# Designing a minibinder against an McjB C-terminal domain protein

The starting design is a 63-residue minibinder with three helices, and it has no reliably predicted position on its target, a microcin J25-processing protein McjB C-terminal domain-containing protein from Actinomycetes. All structures and binding effects here are inferred by computation, not observed.

Target sequence: MNRPLDAARPRLSPRRRLPARTAVAAACLLARLSPRHLRAVLSLLRRGARPATHDQALAARRDVTATSTLCAGRYCLQRSLAVVLLCRLRGTWPAWCTGVRMPPFAAHAWVEVDGRPVGEPEDVATYHVLITVPPK

Starting binder: MISEKERKFLKKLLEYLKKFVKENPNSEEARRFKKFYDYLAEAVKDDDDELLEIGILDYKIDQ

Modelled complex:
Amino acid sequence: MNRPLDAARPRLSPRRRLPARTAVAAACLLARLSPRHLRAVLSLLRRGARPATHDQALAARRDVTATSTLCAGRYCLQRSLAVVLLCRLRGTWPAWCTGVRMPPFAAHAWVEVDGRPVGEPEDVATYHVLITVPPK
Amino acid sequence: MISEKERKFLKKLLEYLKKFVKENPNSEEARRFKKFYDYLAEAVKDDDDELLEIGILDYKIDQ
Repeated sequence: MNRPLDAARPRLSPRRRLPARTAVAAACLLARLSPRHLRAVLSLLRRGARPATHDQALAARRDVTATSTLCAGRYCLQRSLAVVLLCRLRGTWPAWCTGVRMPPFAAHAWVEVDGRPVGEPEDVATYHVLITVPPK
Repeated sequence: MISEKERKFLKKLLEYLKKFVKENPNSEEARRFKKFYDYLAEAVKDDDDELLEIGILDYKIDQ
């Protein structure tokens, strides 16, 4: 009996789970770096990667949120970093973005492909992107 | 380099943050806004988008 898949955390195969957990662990470590070091590390890791497609970035996001309750929840910085790192392990790079909105003031971190947020609610469109590490 | 469009938006954001802190002086949110405001104000003054990035990431890391 198949249940329809919801936005909840789908079960991953073991082969997809390990790389996703590795990316999450690395993202949590990177989130502890000073902001200057984080920017430098992301710029370095971007080198040599192909631009991600929307489907590639979305698949990475789904794997990350399926393997980590932290990344499925409110920790957008760690989630966005894990998605980028998992994409990098797969040879690609989506645009890593941070931005703000008002009112009310909020800050958010996410990934984009071709200017479209990947796997985010529609209200992310109300954010002004201020800093990005795009593919090159 | 901060673009003219970004500079205009950031100046509006600075005004919003300043007003919020003045109206909510004892909230934890106002304390976080003040830290971000200091980064943002310096980034706009010095035309320094690296400093802007540092402020945004520091705000998000602190959540």

Each trial makes substitutions in the binder and is compared with the working design, the best version so far.

## Trial 1: L17N/I61L

Is predicted binding impaired by L17N/I61L? Yes, it is. Binder Leu17, in helix 1, becomes polar, while Ile61, in helix 3, stays hydrophobic but changes its branching. Neither version settles on the target, so no contacts explain the decline. The starting design stays.

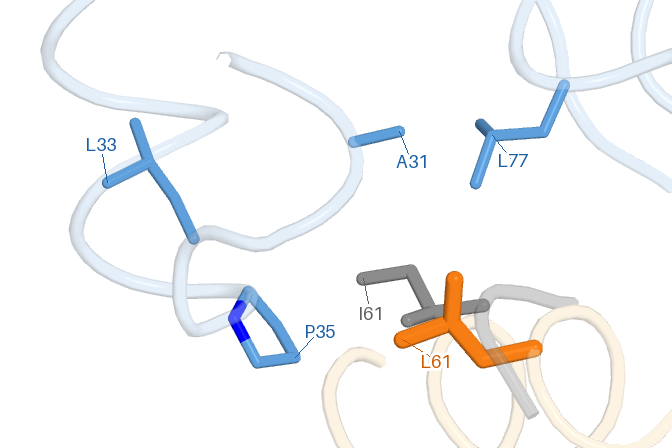
I61L beside target Ala31, Leu33, Pro35 and Leu77, with the old side chain gray, the new one orange and target residues blue. Dashes in these pictures mark polar contacts in a single prediction; the text follows the consensus of the predictions, so the two can differ.

## Trial 2: K12R/Y59K

Suppose someone swaps in K12R/Y59K: would that be an upgrade for predicted binding? No, a downgrade. Binder position 12, in helix 1, keeps its positive charge, while Tyr59, in helix 3, trades an aromatic ring for a flexible, charged chain. With placement still uncertain, the cause is unclear. The pair is dropped.

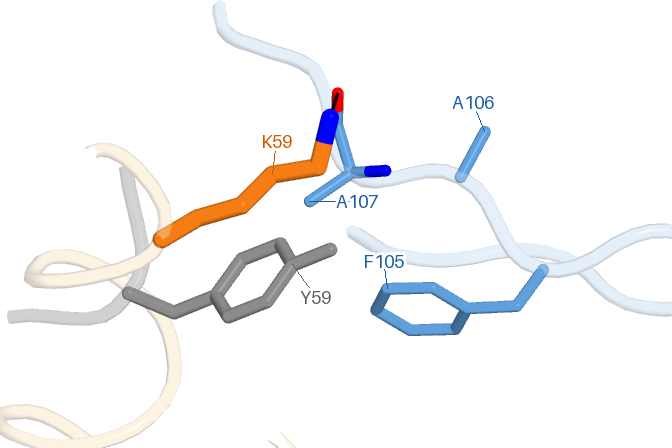
Y59K with target Phe105, Ala106 and Ala107.

## Trial 3: L57F

Imagine a binder that differs from the working design only by L57F: how would its affinity compare? It is predicted to be lower. Phenylalanine brings a larger, more rigid side chain to helix 3. The bulk may be hard to accommodate, though there is no dependable model of the complex to check. The binder keeps Leu57.

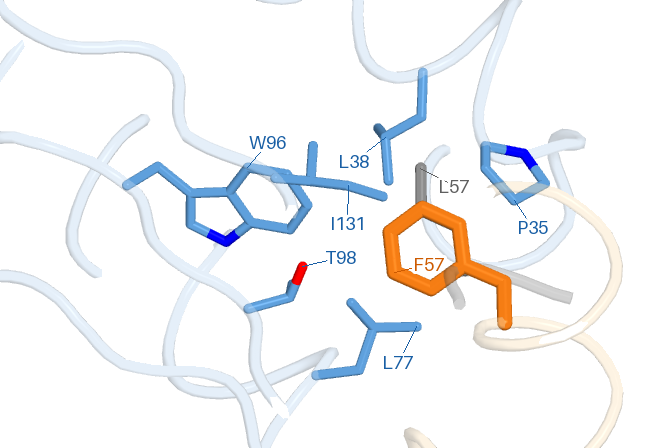
L57F among target Pro35, Leu38, Leu77, Trp96, Thr98 and Ile131.

## Trial 4: D58E/I61A

Is the binder with D58E/I61A weaker or stronger? Weaker, by prediction. In its third helix, the acidic side chain at 58 lengthens and the hydrophobic one at 61 shrinks to a methyl group. Neither version docks convincingly, so contacts offer no explanation, and the starting design remains.

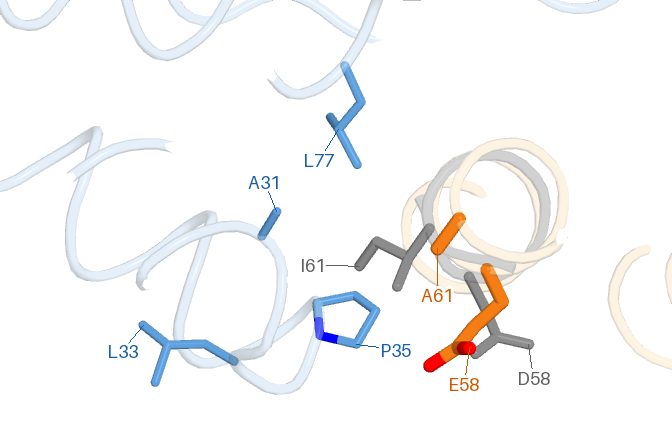
D58E/I61A with target Ala31, Leu33, Pro35 and Leu77.

## Trial 5: F33L

Where does the F33L variant stand relative to the working design? Ahead of it in predicted binding. The binder now takes a defined position, with its new Leu33, in helix 2, resting against Phe105 in a target loop. Leucine is smaller and more flexible than phenylalanine, and may leave better room for the target's ring. This variant becomes the working design.

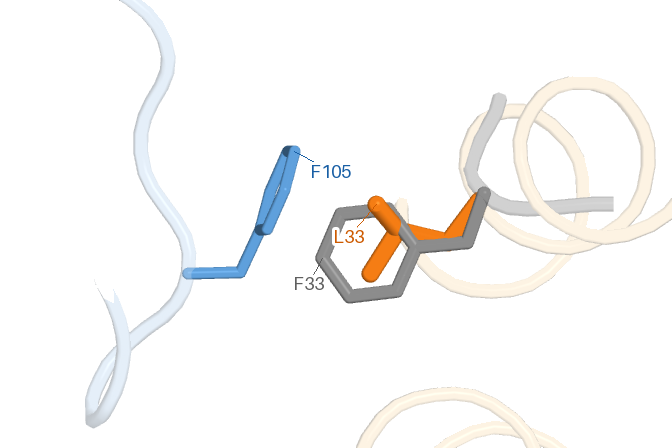
F33L beside target Phe105.

## Trial 6: L13F/E53Q

Does L13F/E53Q retain, exceed or fall short of the working design's predicted binding? It falls far short. Binder Leu13, in helix 1, lies against target Met102 and Phe105. Binder Glu53, in helix 3, touches target Ile131 and forms a salt bridge with target Arg39. The variant has no reliable placement. An added ring could crowd the first site, and neutral glutamine cannot keep the charge pairing at the second. Both substitutions are discarded.

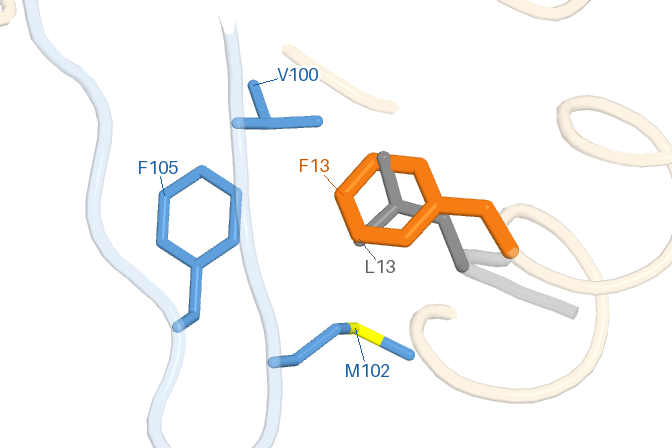
L13F with target Val100, Met102 and Phe105.

## Trial 7: I54L/I61Q

Does I54L/I61Q impair predicted binding? Not at all; it enhances it. Both positions are in helix 3. Binder Ile54 touches target Pro35, and leucine reaches Arg36 as well. Binder Ile61 lies against target Thr98, Ala107 and His108, whereas glutamine meets Ala31 and hydrogen bonds to the backbone of target Ala31 and Leu33.

Binder Lys60 also gains contact with target Ala107, including a backbone hydrogen bond, while binder Leu57 loses touch with target Ile131. An amide can satisfy backbone groups that isoleucine cannot, which may help, but neither substitution is tested alone. Both are carried forward.

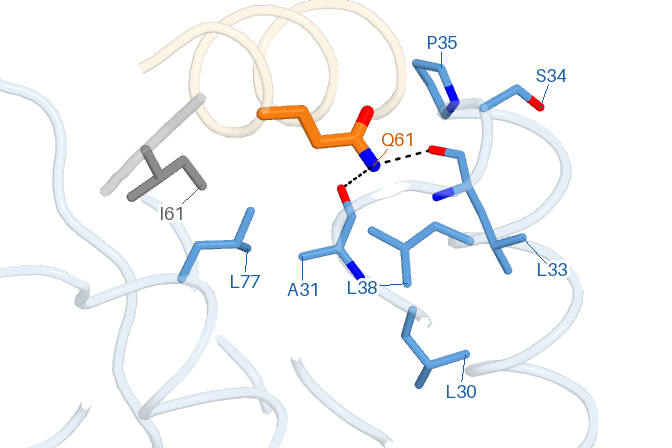
I61Q near target Ala31, Leu33, Ser34 and Pro35, with the old binder laid onto the new pose.

## Trial 8: N26G/E29M

Would swapping in N26G/E29M be an upgrade? No, a large predicted downgrade. Binder Asn26, in a loop, and Glu29, in helix 2, make no lasting contact with the target, yet the variant no longer docks convincingly. Contacts do not explain this; a looser loop or an exposed methionine might unsettle the binder itself. The pair is dropped.

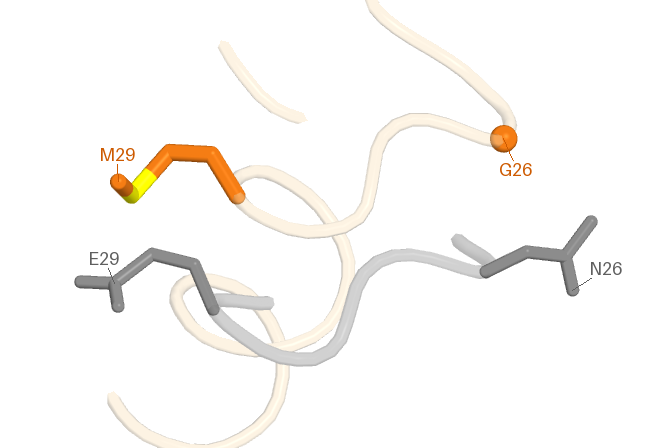
N26G/E29M, with no target residue close enough to be drawn.

## Trial 9: E6T/E28R/I56T

Picture the working design with E6T/E28R/I56T: how would its affinity compare? It is modelled as lower. In helix 1, binder Glu6 only grazes target Val129 and Leu130, whereas threonine touches and hydrogen bonds to target His128. Binder Lys5 also gains contact with His128, and binder Leu52 with Leu130. Position 28, in helix 2, makes no persistent contact either way.

In helix 3, binder Ile56 lies against target Thr98, Leu130 and Ile131, but the smaller, more polar threonine keeps only Leu130. That lost packing may outweigh the gains. The working design is unchanged.

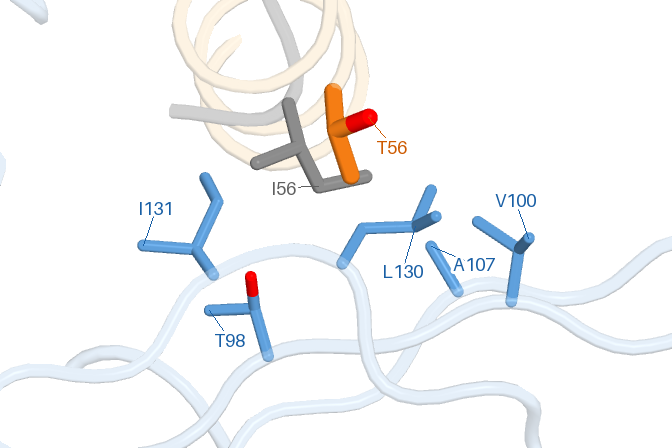
I56T with target Thr98, Val100, Ala107, Leu130 and Ile131.

## Trial 10: D58S/Y59F

Weaker or stronger: the binder with D58S/Y59F? Much weaker, in the prediction. In helix 3, binder Asp58 touches target Pro35, and Tyr59 rests on target Phe105 and Ala107. The variant, lacking the aspartate's charge and the tyrosine's hydroxyl, finds no dependable position. Neither residue has an identified polar bond to the target, so the reason is unclear. Both original residues stay.

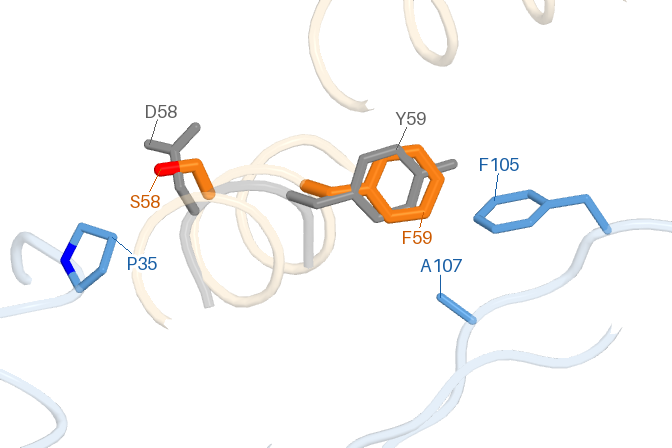
D58S/Y59F with target Pro35, Phe105 and Ala107.

## Trial 11: I56T

Where does I56T alone stand against the working design? Far behind in predicted binding. Binder Ile56 covers target Thr98, Leu130 and Ile131; with threonine, the binder's placement becomes uncertain. This isolates the cost of the substitution, probably from putting a smaller, polar group against a largely hydrophobic strand surface. It also suggests that E6T, E28R or both cushion the loss in trial 9. Ile56 stays.

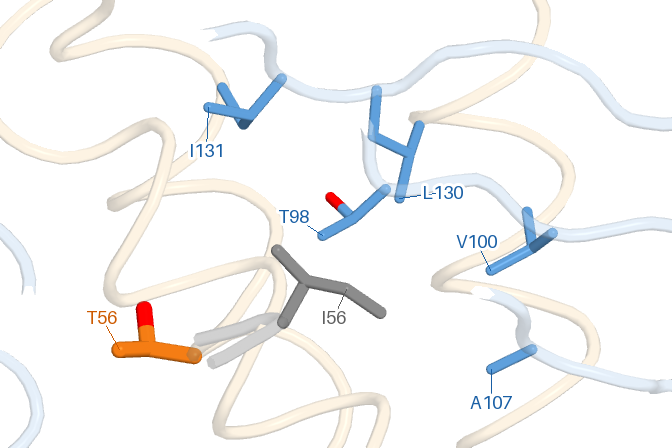
I56T near target Thr98, Leu130 and Ile131, with the variant laid onto the earlier design's pose.

## Trial 12: K45E/I56M

Does K45E/I56M match, exceed or fall short of the working design? Its predicted binding falls far short. Binder Lys45, in helix 2, has no regular target partner, while Ile56 sits on the target's strands. The variant has no settled position. Methionine is hydrophobic but longer and unbranched, so, taken with threonine, the result hints that both shape and hydrophobicity matter at 56. The charge reversal at 45 could also contribute. Neither is kept.

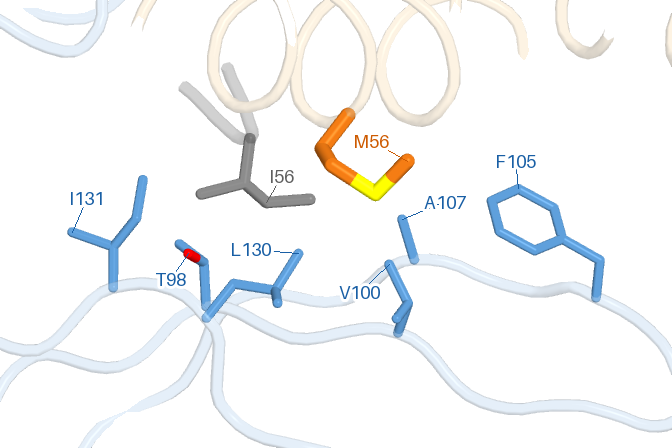
I56M with target Thr98, Val100, Leu130 and Ile131.

## Trial 13: L13F/K60Q

Is predicted binding impaired by L13F/K60Q? Yes, severely. Binder Leu13 contacts target Met102 and Phe105, while Lys60, in helix 3, touches target Leu77 and Ala107 and hydrogen bonds to the latter's backbone. The variant cannot be placed with confidence. L13F also features in trial 6, which makes crowding at 13 a plausible cause and leaves the effect of Gln60 unresolved. The pair is dropped.

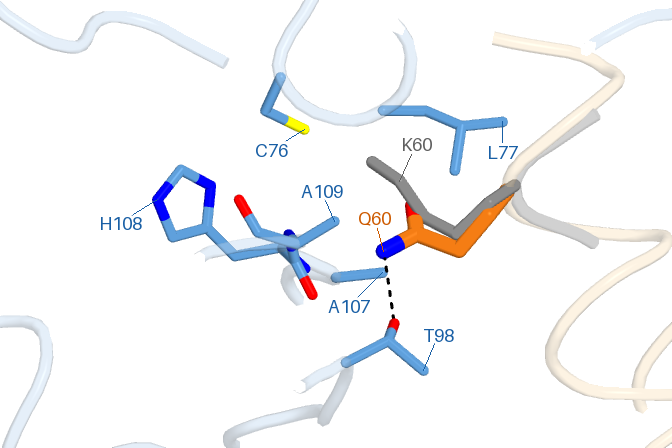
K60Q with target Leu77, Thr98, Ala107, His108 and Ala109.

## Trial 14: E6T/K34A/K60M

Suppose E6T/K34A/K60M goes in: is that an upgrade? Yes, a large predicted upgrade. Binder Met60 gives up lysine's backbone hydrogen bond but keeps target Leu77 and Ala107 and adds Thr98, His108 and Ala109. An uncharged, flexible chain plausibly suits this partly hydrophobic site.

As in trial 9, binder Thr6 hydrogen bonds to target His128, binder Lys5 touches that histidine, and binder Leu52 meets target Leu130. Binder Ile56 trades target Thr98 for Val100. Position 34, in helix 2, has no sustained target contact before or after. The credit cannot be divided, and all three substitutions enter the working design.

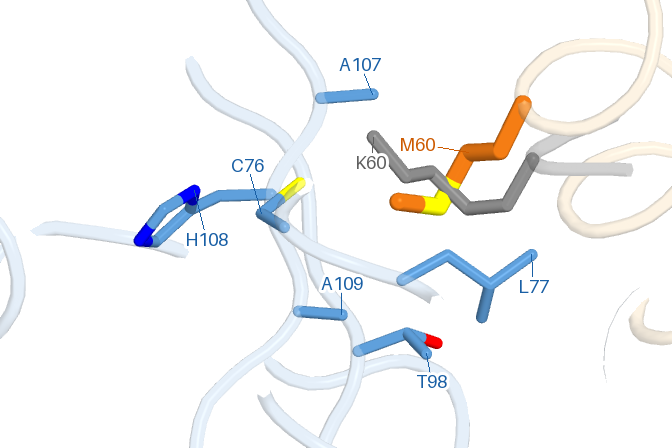
K60M with target Leu77, Thr98, Ala107, His108 and Ala109.

## Trial 15: F9N/Y16M

Imagine a version differing only by F9N/Y16M: how would its affinity compare? It is computed to be far lower. Both aromatic residues belong to helix 1. Binder Phe9 spans target Val100, Met102 and His128; asparagine keeps only His128, though it adds a hydrogen bond there. Binder Tyr16 covers target Met102, Pro103 and Phe105; methionine loses Phe105.

Binder Lys5 and Thr6 also lose His128. New contacts from binder Leu17 to target Met102, and from binder Ile56 to target Thr98 and Gly99, apparently cannot replace two broad rings. Both rings stay.

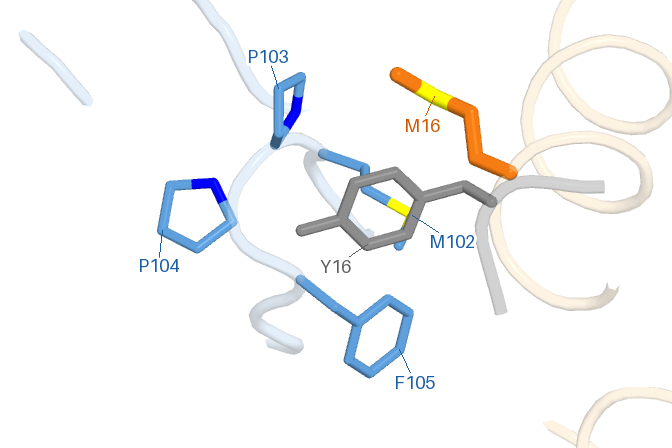
Y16M beside target Met102, Pro103, Pro104 and Phe105.

## Trial 16: F9A/E53T

Is the F9A/E53T binder weaker or stronger? It is predicted to be much weaker. Binder Ala9 touches target His128 but not Val100 or Met102. Binder Thr53 touches target Arg39 and Ile131 but cannot form glutamate's salt bridge. Binder Thr6 loses His128 and binder Ile56 loses Val100, while binder Gln61 gains target Pro35. The missing ring and the missing charge are both plausible causes, each echoing an earlier trial. Neither substitution is kept.

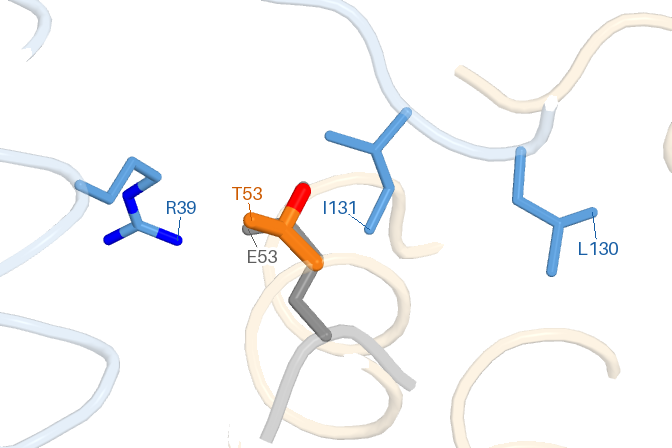
E53T with target Arg39, Leu130 and Ile131.

## Trial 17: D48S/L52V

Where does D48S/L52V stand relative to the working design? Ahead of it in modelled binding. Binder position 48, in a loop, has no steady partner on the target in either version. In helix 3, the smaller Val52 keeps leucine's contact with target Leu130. Binder Phe36 gains target Val100, while Thr6 packs less against target His128 but keeps its hydrogen bond. The binder may seat a little differently, though these small shifts do not clearly explain the gain. Both substitutions are kept.

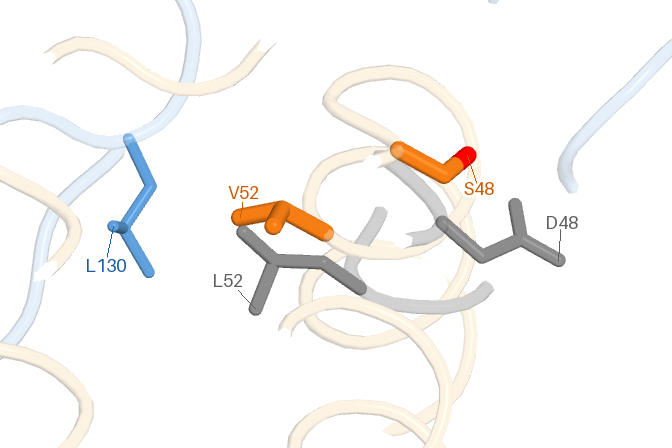
D48S/L52V with target Leu130.

## The final design

The best design overall comes from trial 17 and carries E6T/F33L/K34A/D48S/L52V/I54L/K60M/I61Q. Its predicted binding is far better than the starting design's, and its interface is modelled with confidence.

Final binder: MISEKTRKFLKKLLEYLKKFVKENPNSEEARRLAKFYDYLAEAVKDDSDELVELGILDYMQDQ

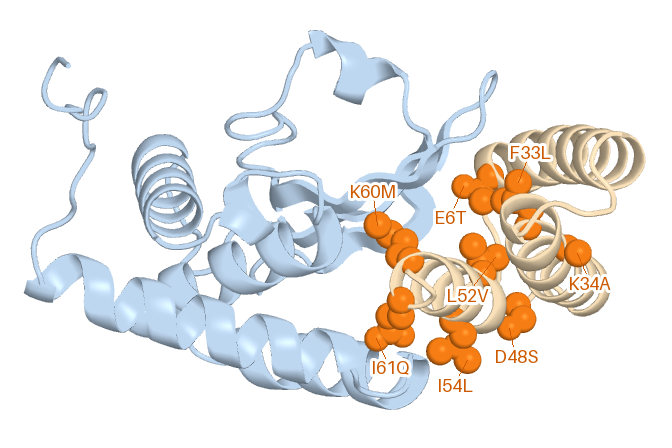
The whole final complex, with the target pale blue, the binder pale orange and side chains that differ from the start as orange spheres.

## What this target wants from a binder

The predictions favor hydrophobic cover over the target's stretch from Val100 to Phe105. The binder supplies it with aromatic rings at 9, 16, 36 and 59 and leucines at 13, 17 and 33. Target Phe105 is the hub, touched by all three helices.

Along helix 3, they favor aliphatic side chains: Val52 and Ile56 on target Leu130, Leu54 and Leu57 on target Pro35, and Met60 among target Leu77, Thr98 and Ala107 to Ala109. Polar partners complete the interface. Binder Glu50 and Glu53 pair with target Arg36 and Arg39, respectively, binder Thr6 hydrogen bonds to target His128, and binder Gln61 to the backbone of target Ala31 and Leu33.

The clearest things to avoid are threonine at 56 and phenylalanine at 33 or 57, each compared singly, though 57 only before the binder has a defined position. Evidence from combined substitutions also argues against enlarging Leu13, removing the rings at 9 and 16, or neutralizing Glu53. Even positions away from the target deserve care, since changing them can sharply lower predicted binding.